# Reading a Nanobody Interface: Substitutions Against an Actinomycete Transposase

## The starting design and how it sits

The target is a transposase from Actinomycetes, possibly one domain of it; transposases are enzymes that move segments of DNA. The binder is a nanobody, a single antibody domain that usually grips its target through three loops, CDR1 to CDR3. Structures and outcomes alike are computed: every verdict on binding below is a prediction drawn from a modelled interface, not a measurement.

Target sequence: MTTRRPRDHEAERAALRAATERLLSGTPLRSDSGRLTVTELLRESGLRRDTAYDDHKDLVEEFQARARAQHHTPALAQSLAEENAALKEKLADATSALTKERQTTAALRKIIAELDLELHAAREARGPARIAALPPRRRPSHLG

Starting binder sequence: EVQLVESGGGLVQAGGSLRLSCVASGIILSDPKSAWYRQPPGNERDWVATIRGTRIGYADSVKGRFTVSRDNAKNTLYLQMNSLEPEDTATYYCWDNSNRIWGQGTLVTVSS

Predicted complex (target, then binder):
């Protein structure tokens, strides 16, 4: 089925070329699988399968050829090394964020404990349960 | 909340250079994937470049002339544009794919 839009074949081709470059450089914005298939090209470009094959088959075939050419290099080892480096960076960032959250939690726990002590002191100083800390008369305080 | 602010746009003669900056504020996820887009007058936004970690992809029209880099300490994404042509005239936007937000854009005008 041919998609009927006002003569926007150049925009579709630009989207396919952009998606091709993003996929081949390992920087896709919409594709998640890491694979270089036509399914991922369609997902990345936002085009329907029939539109791509009916109107832009040359670009689809160019993508497939370039994807195959990447397999003739030691690309797998390179790709795994780059993924490993990215995962290590992601782990470091997550560890740093976790440390910051733990520090915040510890600080809040200290504040809660201080407030709890202040609340207990205030309750003991009030009401009928209050044992008089007397003055007056007064004598010297034992706290010195 | 994450916000993006671009700067560095302006008027430049053909053959000249500009460096655009995109400063992110707020919480940035640990695996940021960012992109530059541009919108020529009267046209839709076109993809320019994408960066994730050490991987960078460029549109064919800018490859060899534009360079993307990132300074994680400053939460800033850069676009170095060299050998500018009148066809590069556009409003340039940064895009954060993790939070799916755009910056406000910065206008670049390249005169002949």
């Amino acid at each position: 089925m041919t998609t009927r839009r006002p003569r926007d074949h150049e925009a579709e081709r630009a989207a396919l070329r952009a998606a091709t470059e993003r996929l081949l450089s390992g920087t896709p914005l919409r594709s998640d699988s890491g694979r270089l298939t036509v399914t991922e090209l369609l997902r990345e470009s936002g085009l329907r399968r029939d539109t791509a094959y009916d109107d832009h088959k040359d670009l689809v075939e160019e993508f497939q050829a370039r994807a195959r050419a990447q397999h003739h290099t030691p690309a797998l080892a390179q790709s795994l090394a780059e993924e490993n480096a990215a995962l290590k960076e992601k782990l470091a960032d997550a560890t740093s964020a976790l440390t910051k959250e733990r520090q915040t939690t510890a600080a809040l726990r200290k504040i809660i404990a201080e407030l709890d002590l202040e609340l207990h002191a205030a309750r003991e100083a009030r009401g009928p349960a209050r044992i008089a800390a007397l003055p007056p008369r007064r004598r010297p305080s034992h706290l010195g | 909340e994450v916000q993006l602010v671009e700067s560095g746009g302006g008027l430049v003669q053909a053959g000249g250079s500009l460096r655009l900056s995109c400063v992110a504020s707020g919480i940035i996820l640990s695996d940021p994937k960012s992109a530059w887009y541009r919108q020529p007058p009267g046209n839709e936004r076109d993809w320019v470049a994408t960066i994730r970690g050490t991987r960078i992809g460029y549109a064919d029209s800018v490859k060899g002339r534009f360079t993307v880099s990132r300074d994680n300490a400053k939460n800033t994404l850069y676009l170095q544009m060299n050998s500018l042509e009148p066809e590069d005239t556009a409003t340039y936007y940064c895009w954060d794919n993790s939070n799916r937000i755009w910056g406000q854009g910065t206008l670049v005008t390249v005169s002949s």

Residues are numbered sequentially along each chain, not by an antibody scheme.

In the starting model, the nanobody sat over a target loop running from Gly26 to Ser31 and the neighbouring helix. Target Leu29 was the centrepiece: binder Lys33 and Ala35 (CDR1), Tyr37 (framework) and Asn97 (CDR3) all packed against it. Asn97 also hydrogen-bonded to the backbone of Leu29, and Lys33 to that of Pro28. Thr50 (CDR2) packed on target Thr27. On the helix side, framework Trp47 covered target Ala18, Glu21 and Arg22, while Lys63 formed a salt bridge with Glu21, though near the like-charged Arg66. Binder Asp60 also packed on Glu21, despite their matching negative charges.

Each mutant below is compared with the parent, the best design so far. A mutant that ranks higher becomes the next parent; otherwise the parent stays.

## Arg52Asn and Ile56Arg

This mutant changed two CDR2 residues, Arg52 to Asn and Ile56 to Arg. Its predicted affinity rose, and it became the parent. Arg52 had only grazed target Thr27, and Asn52 made similarly light contact with Gly26 and Thr27. Position 56 stayed at the margin near Ser25 and Thr27. Contacts this faint do not explain the gain, nor show which substitution mattered.

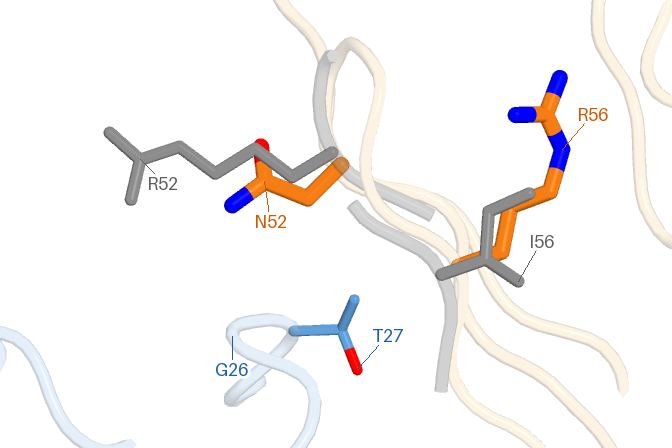
Arg52Asn and Ile56Arg beside target Gly26 and Thr27, with the old side chains gray, the new ones orange and the target's residues blue. In every panel, a dashed line is a polar contact in that particular model; only those that persist from model to model count as bonds in the text.

## Pro32Ser, Ser34Thr and Thr50Asn

Here two CDR1 substitutions, Pro32Ser and Ser34Thr, were joined by Thr50Asn in CDR2. The calculation favored the trio, which became the parent. Position 32 had no steady target contact before or after, and Thr34 gained only a light touch on Leu29. Thr50 had packed on Thr27 and Leu29; Asn50 kept Leu29 and hydrogen-bonded to Thr27, including its backbone. Asn52 also gained a hydrogen bond to the backbone of Pro28, while Asp60 lost its packing on Glu21. The polar amide of Asn50 probably suits this loop, but the trio was never separated.

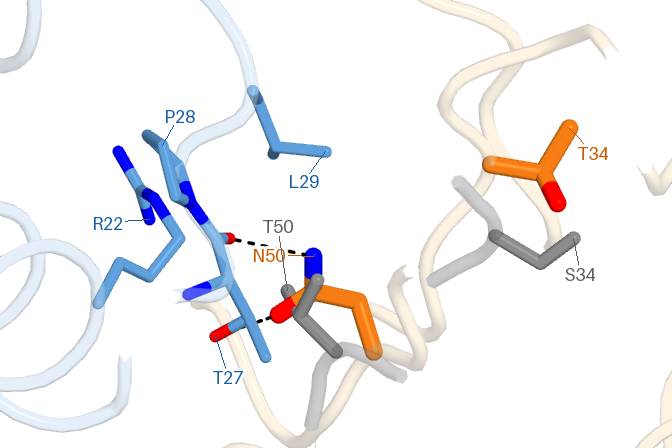
Thr50Asn and Ser34Thr near target Arg22, Thr27, Pro28 and Leu29.

## Thr34Ser and Asn97Asp

This mutant returned CDR1 position 34 to Ser and changed Asn97 in CDR3 to Asp. The predicted effect was strongly negative, so the parent stayed. Thr34 had brushed Leu29, whereas Asn97 had packed on it and hydrogen-bonded to its backbone. The mutant could not be placed with confidence, so its new contacts are unknown. Trading a neutral amide for a negative charge at 97 may have cost that hydrogen bond, though the pair was tested together.

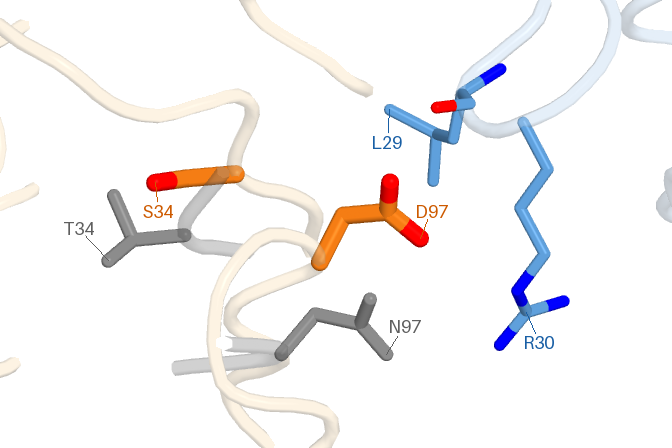
Asn97Asp and Thr34Ser near target Leu29 and Arg30.

## Lys33Met and Arg56Tyr

Lys33 in CDR1 became Met, and Arg56 in CDR2 became Tyr. Predicted affinity fell sharply, and the parent was kept. In this parent, Lys33 packed on Leu29, hydrogen-bonded to the backbone of Ser31 and formed a salt bridge with target Asp32; Arg56 only skimmed Ser25 and Thr27. No trustworthy arrangement emerged for the mutant. Uncharged Met cannot replace the salt bridge, a likely part of the loss.

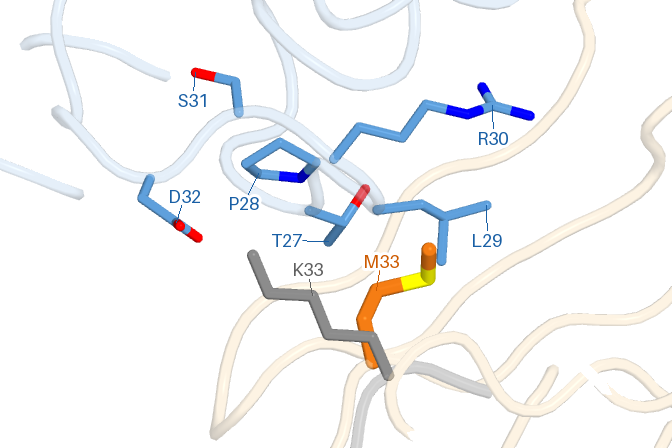
Lys33Met, laid onto the parent's pose, near target Thr27, Pro28, Leu29, Arg30, Ser31 and Asp32.

## Asn52Asp and Arg55Tyr

Both substitutions fell in CDR2: Asn52 to Asp and Arg55 to Tyr. The pair was heavily disfavored by the calculation, leaving the parent in place. Asn52 had packed on Thr27 and hydrogen-bonded to the backbone of Pro28. Arg55 had packed on Gly26, hydrogen-bonded to Ser79 and paired with the negative charge of target Glu83. The model offered no dependable replacement contacts. Tyr lacks the positive charge that met Glu83, which may have contributed.

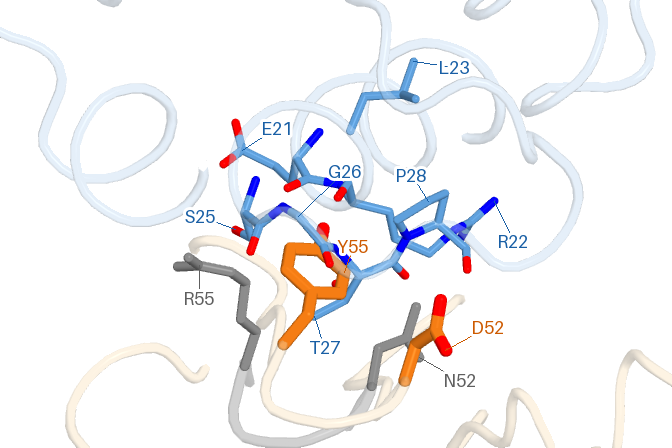
Arg55Tyr and Asn52Asp, laid onto the parent's pose, near target Glu21, Arg22, Leu23, Ser25, Gly26, Thr27 and Pro28.

## Asn52Ser and Gly57Tyr

This CDR2 mutant combined Asn52Ser with Gly57Tyr. Its predicted effect was negative, and by a wide margin; the parent was unchanged. Asn52 had the same packing on Thr27 and hydrogen bond to Pro28's backbone, while Gly57 lay lightly against Ser25 and Thr27. The mutant's placement was too uncertain to read. Ser is polar but smaller than Asn and has no amide, so it may not have filled the same role.

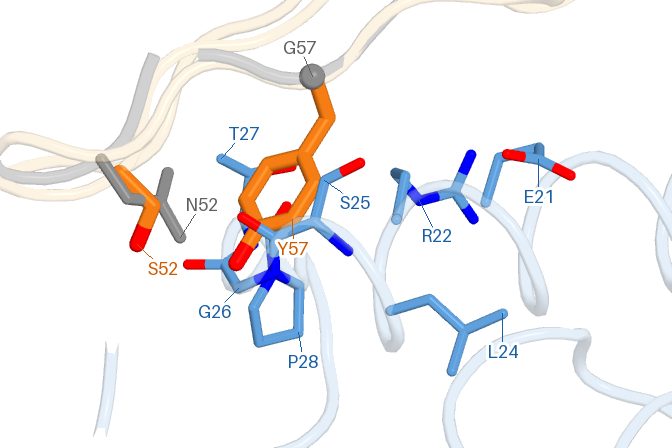
Gly57Tyr and Asn52Ser, laid onto the parent's pose, near target Glu21, Arg22, Leu24, Ser25, Gly26, Thr27 and Pro28.

## Asn52Gly and Asn97Asp

Asn52 in CDR2 became Gly, alongside Asn97Asp in CDR3. Predicted affinity dropped steeply, and the parent remained. The parent's Asn52 held Thr27 and the backbone of Pro28; its Asn97 held Leu29 by packing and a backbone hydrogen bond. Nothing reliable could be said of the mutant's own contacts. Gly has no side chain with which to replace those of Asn52, a plausible cost, but the share owed to Asn97Asp is unknown.

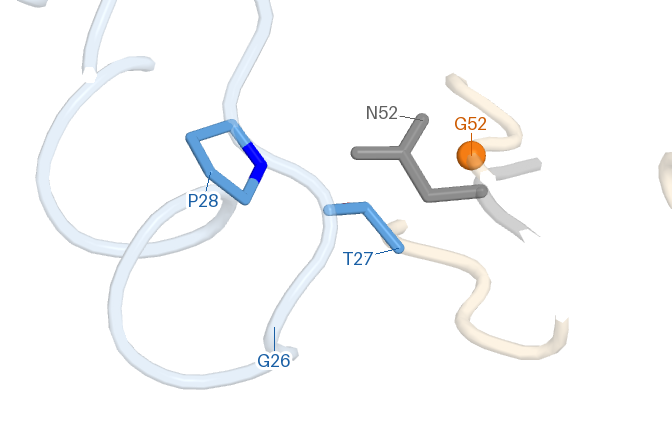
Asn52Gly, laid onto the parent's pose, near target Gly26, Thr27 and Pro28.

## Lys33Arg, Arg55Gly and Tyr58Trp

Three substitutions came together: Lys33Arg in CDR1, with Arg55Gly and Tyr58Trp in CDR2. The calculation disfavored them by a large margin, so the parent stood. Lys33 had engaged Leu29, Ser31 and Asp32; Arg55 had reached Gly26, Ser79 and Glu83; Tyr58 had only grazed Glu21. The model did not settle on a credible pose. Arg33 keeps the positive charge, so losing the charge at 55 is the simpler suspect, though not an isolated one.

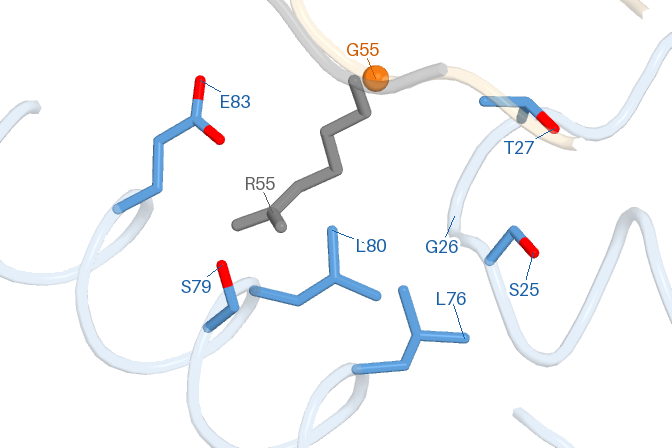
Arg55Gly, laid onto the parent's pose, near target Ser25, Gly26, Thr27, Leu76, Ser79, Leu80 and Glu83.

## Asn52Asp and Arg55Ser

In CDR2, Asn52Asp was paired this time with Arg55Ser. The predicted effect was again strongly negative, and the parent did not change. The contacts at stake were Asn52's with Thr27 and Pro28, and Arg55's with Gly26, Ser79 and Glu83. How the mutant would sit remained unresolved. Ser is short and uncharged, so it probably could not stand in for Arg opposite Glu83.

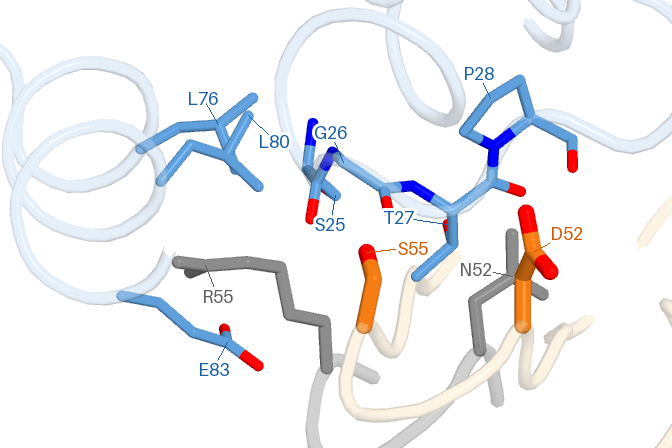
Arg55Ser and Asn52Asp, laid onto the parent's pose, near target Ser25, Gly26, Thr27, Pro28, Leu76, Leu80 and Glu83.

## Asn50Lys and Arg56Leu

Asn50 became Lys and Arg56 became Leu, both in CDR2. Predicted affinity fell by a large amount, and the parent was retained. Asn50 had hydrogen-bonded to Thr27 and its backbone while packing on Leu29; Arg56 had touched Ser25 and Thr27 only lightly. The mutant yielded no pose worth interpreting. Lys is longer and charged, and may not fit where the neutral amide did.

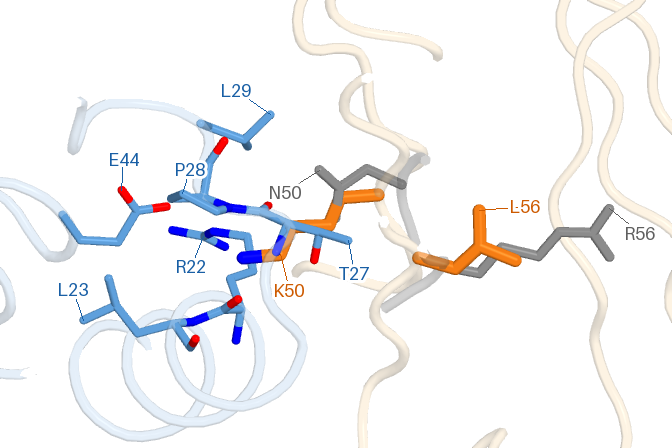
Asn50Lys and Arg56Leu, laid onto the parent's pose, near target Arg22, Leu23, Thr27, Pro28, Leu29 and Glu44.

## Asn50Pro and Arg55Tyr

This CDR2 pair set Pro at position 50 and Tyr at 55. It was strongly disfavored by the calculation, and the parent carried on. Asn50 had bonded to Thr27 and packed on Leu29, and Arg55 had contacted Gly26, Ser79 and Glu83. Confidence in the mutant's placement was lacking. Pro's side chain cannot form hydrogen bonds, so Asn50's link to Thr27 was probably lost, but Arg55Tyr may share the blame.

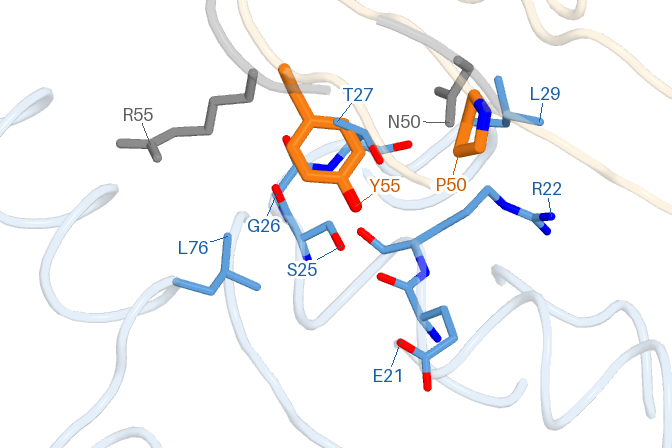
Arg55Tyr and Asn50Pro, laid onto the parent's pose, near target Glu21, Arg22, Ser25, Gly26, Thr27, Leu29 and Leu76.

## Ala35Leu and Arg55Glu

Ala35 in CDR1 became the larger Leu, and Arg55 in CDR2 became Glu. The predicted effect was negative and large; the parent held. Ala35 had packed on Leu29, and Arg55 had bridged to Glu83 while contacting Gly26 and Ser79. The modelled complex lost its definition, leaving no new contacts to compare. Glu reverses the charge at 55, and repulsion from Glu83 is a reasonable inference.

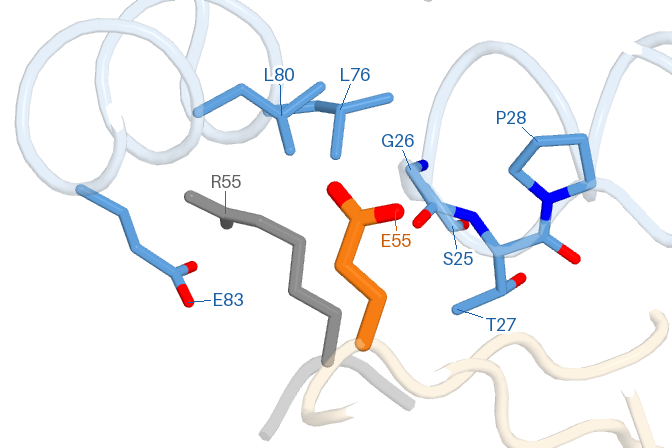
Arg55Glu, laid onto the parent's pose, near target Ser25, Gly26, Thr27, Pro28, Leu76, Leu80 and Glu83.

## Thr34Gly and Gly57Thr

Thr34 in CDR1 was cut back to Gly, while Gly57 in CDR2 was extended to Thr. Predicted affinity fell far below that of the parent, which stayed. Yet the original contacts were light: Thr34 on Leu29, and Gly57 on Ser25 and Thr27. With no secure pose for the mutant, these contacts do not explain so large a drop.

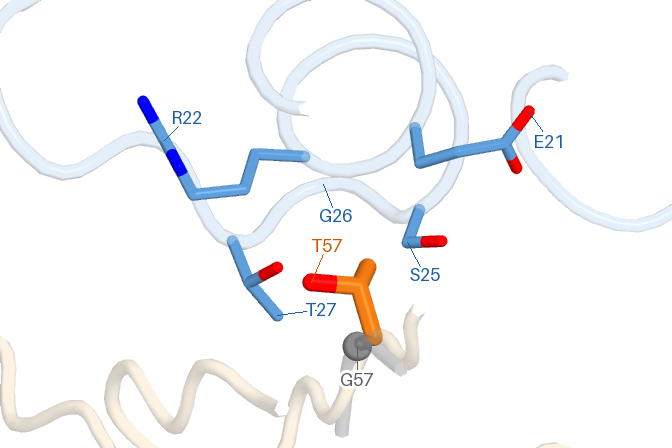
Gly57Thr, laid onto the parent's pose, near target Glu21, Arg22, Ser25, Gly26 and Thr27.

## Ile28Thr and Arg100Lys

Ile28 in CDR1 became Thr, and Arg100 in CDR3 became Lys. The calculation favored this mutant, which became the parent. Neither position had a steady target contact before or after, so the interface does not explain the gain. Thr is more polar than Ile, and Lys preserves Arg's positive charge, but neither fact identifies a cause.

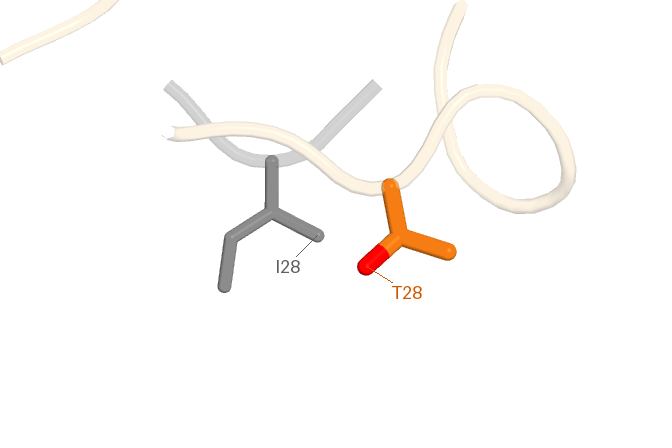
Ile28Thr, with no target residue close enough to be drawn.

## Asn52Asp and Arg55Tyr, again

The earlier CDR2 pair, Asn52Asp with Arg55Tyr, was tried on the current parent. The predicted effect was still strongly negative, and the parent was kept. Asn52 had again packed on Thr27 and bonded to Pro28's backbone, but Arg55 was now modelled only against Gly26, without Ser79 or Glu83. The mutant's position was once more unclear. A lost salt bridge cannot be invoked here; the new negative charge at 52 may matter instead.

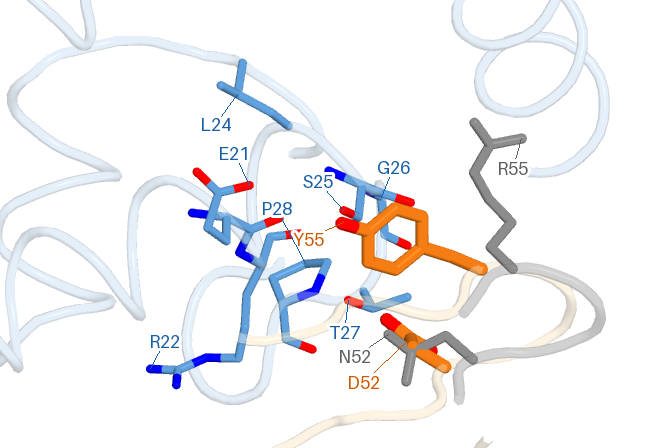
Arg55Tyr and Asn52Asp, laid onto the parent's pose, near target Glu21, Arg22, Leu24, Ser25, Gly26, Thr27 and Pro28.

## Arg55Ser and Arg56Thr

Neighbouring CDR2 arginines were both shortened, Arg55 to Ser and Arg56 to Thr. Predicted affinity fell heavily, so the parent remained the best design. Arg55 had packed on Gly26, and Arg56 had made slight contact with Ser25 and Thr27. No firm pose was found for the mutant. The smaller side chains may cover less of the loop, though such modest contacts explain the size of the fall only in part.

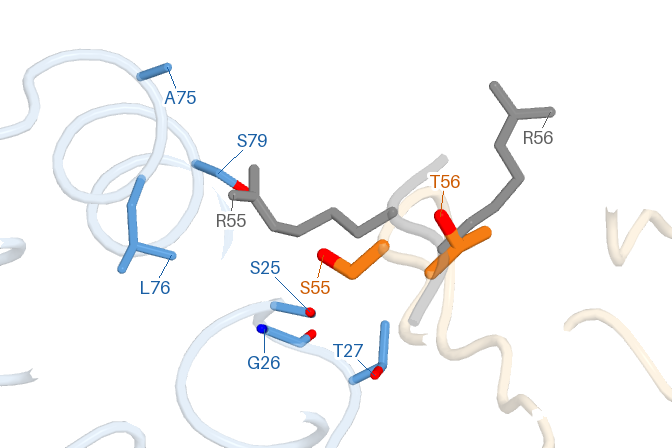
Arg55Ser and Arg56Thr, laid onto the parent's pose, near target Ser25, Gly26, Thr27, Ala75, Leu76 and Ser79.

## The final design

The best design overall was the mutant that added Ile28Thr and Arg100Lys to the earlier favored substitutions: Arg52Asn, Ile56Arg, Pro32Ser, Ser34Thr and Thr50Asn. It ranked far above the starting design, with moderate confidence in its predicted interface.

Final binder sequence: EVQLVESGGGLVQAGGSLRLSCVASGITLSDSKTAWYRQPPGNERDWVANINGTRRGYADSVKGRFTVSRDNAKNTLYLQMNSLEPEDTATYYCWDNSNKIWGQGTLVTVSS

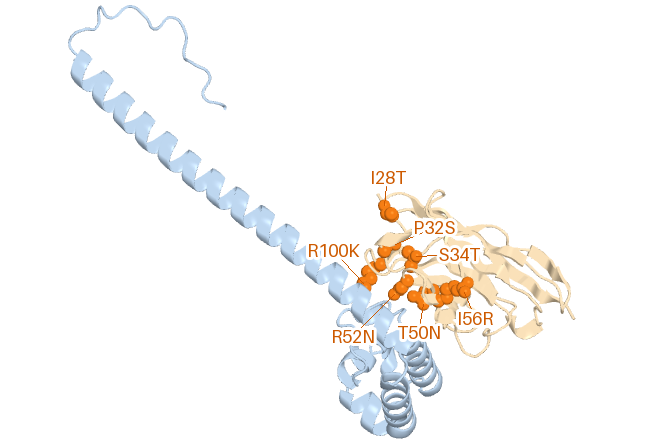
The whole final complex, with the target pale blue, the binder pale orange and the side chains that differ from the start shown as orange spheres.

## What this target wants from a binder

The predictions favor a binder that closes around target Leu29 and uses small, neutral amides to hold the loop beside it. Asn50 meets Thr27, Asn52 meets Thr27 and the backbone of Pro28, and Asn97 meets the backbone of Leu29. Every replacement tried for these asparagines ranked far worse: Lys or Pro at 50; Asp, Ser or Gly at 52; Asp at 97. All came with other substitutions, so the pattern is suggestive, not proven.

Around Leu29, the predictions favor keeping Lys33, compact Ala35 and aromatic Tyr37. Met and Arg at 33, and Leu at 35, appeared only in disfavored combinations; Arg's failure there hints that positive charge alone may not suffice. Tyr37 was never varied. Nor were Trp47 and Lys63, which cover the helix around Glu21 and supply, respectively, a broad aromatic surface and a positive charge.

At position 55, Arg is the safer choice: Tyr, Ser, Gly and Glu all appeared in strongly disfavored mutants. Its pairing with Glu83 was not present in the final model, so that salt bridge is an uncertain explanation. Arg56 and Gly57 also seem best left alone, though their contacts are too slight to say why. The cautious course is to avoid negative charge at 52, 55 and 97, to preserve the asparagines, and to test substitutions singly where combinations have left the cause unclear.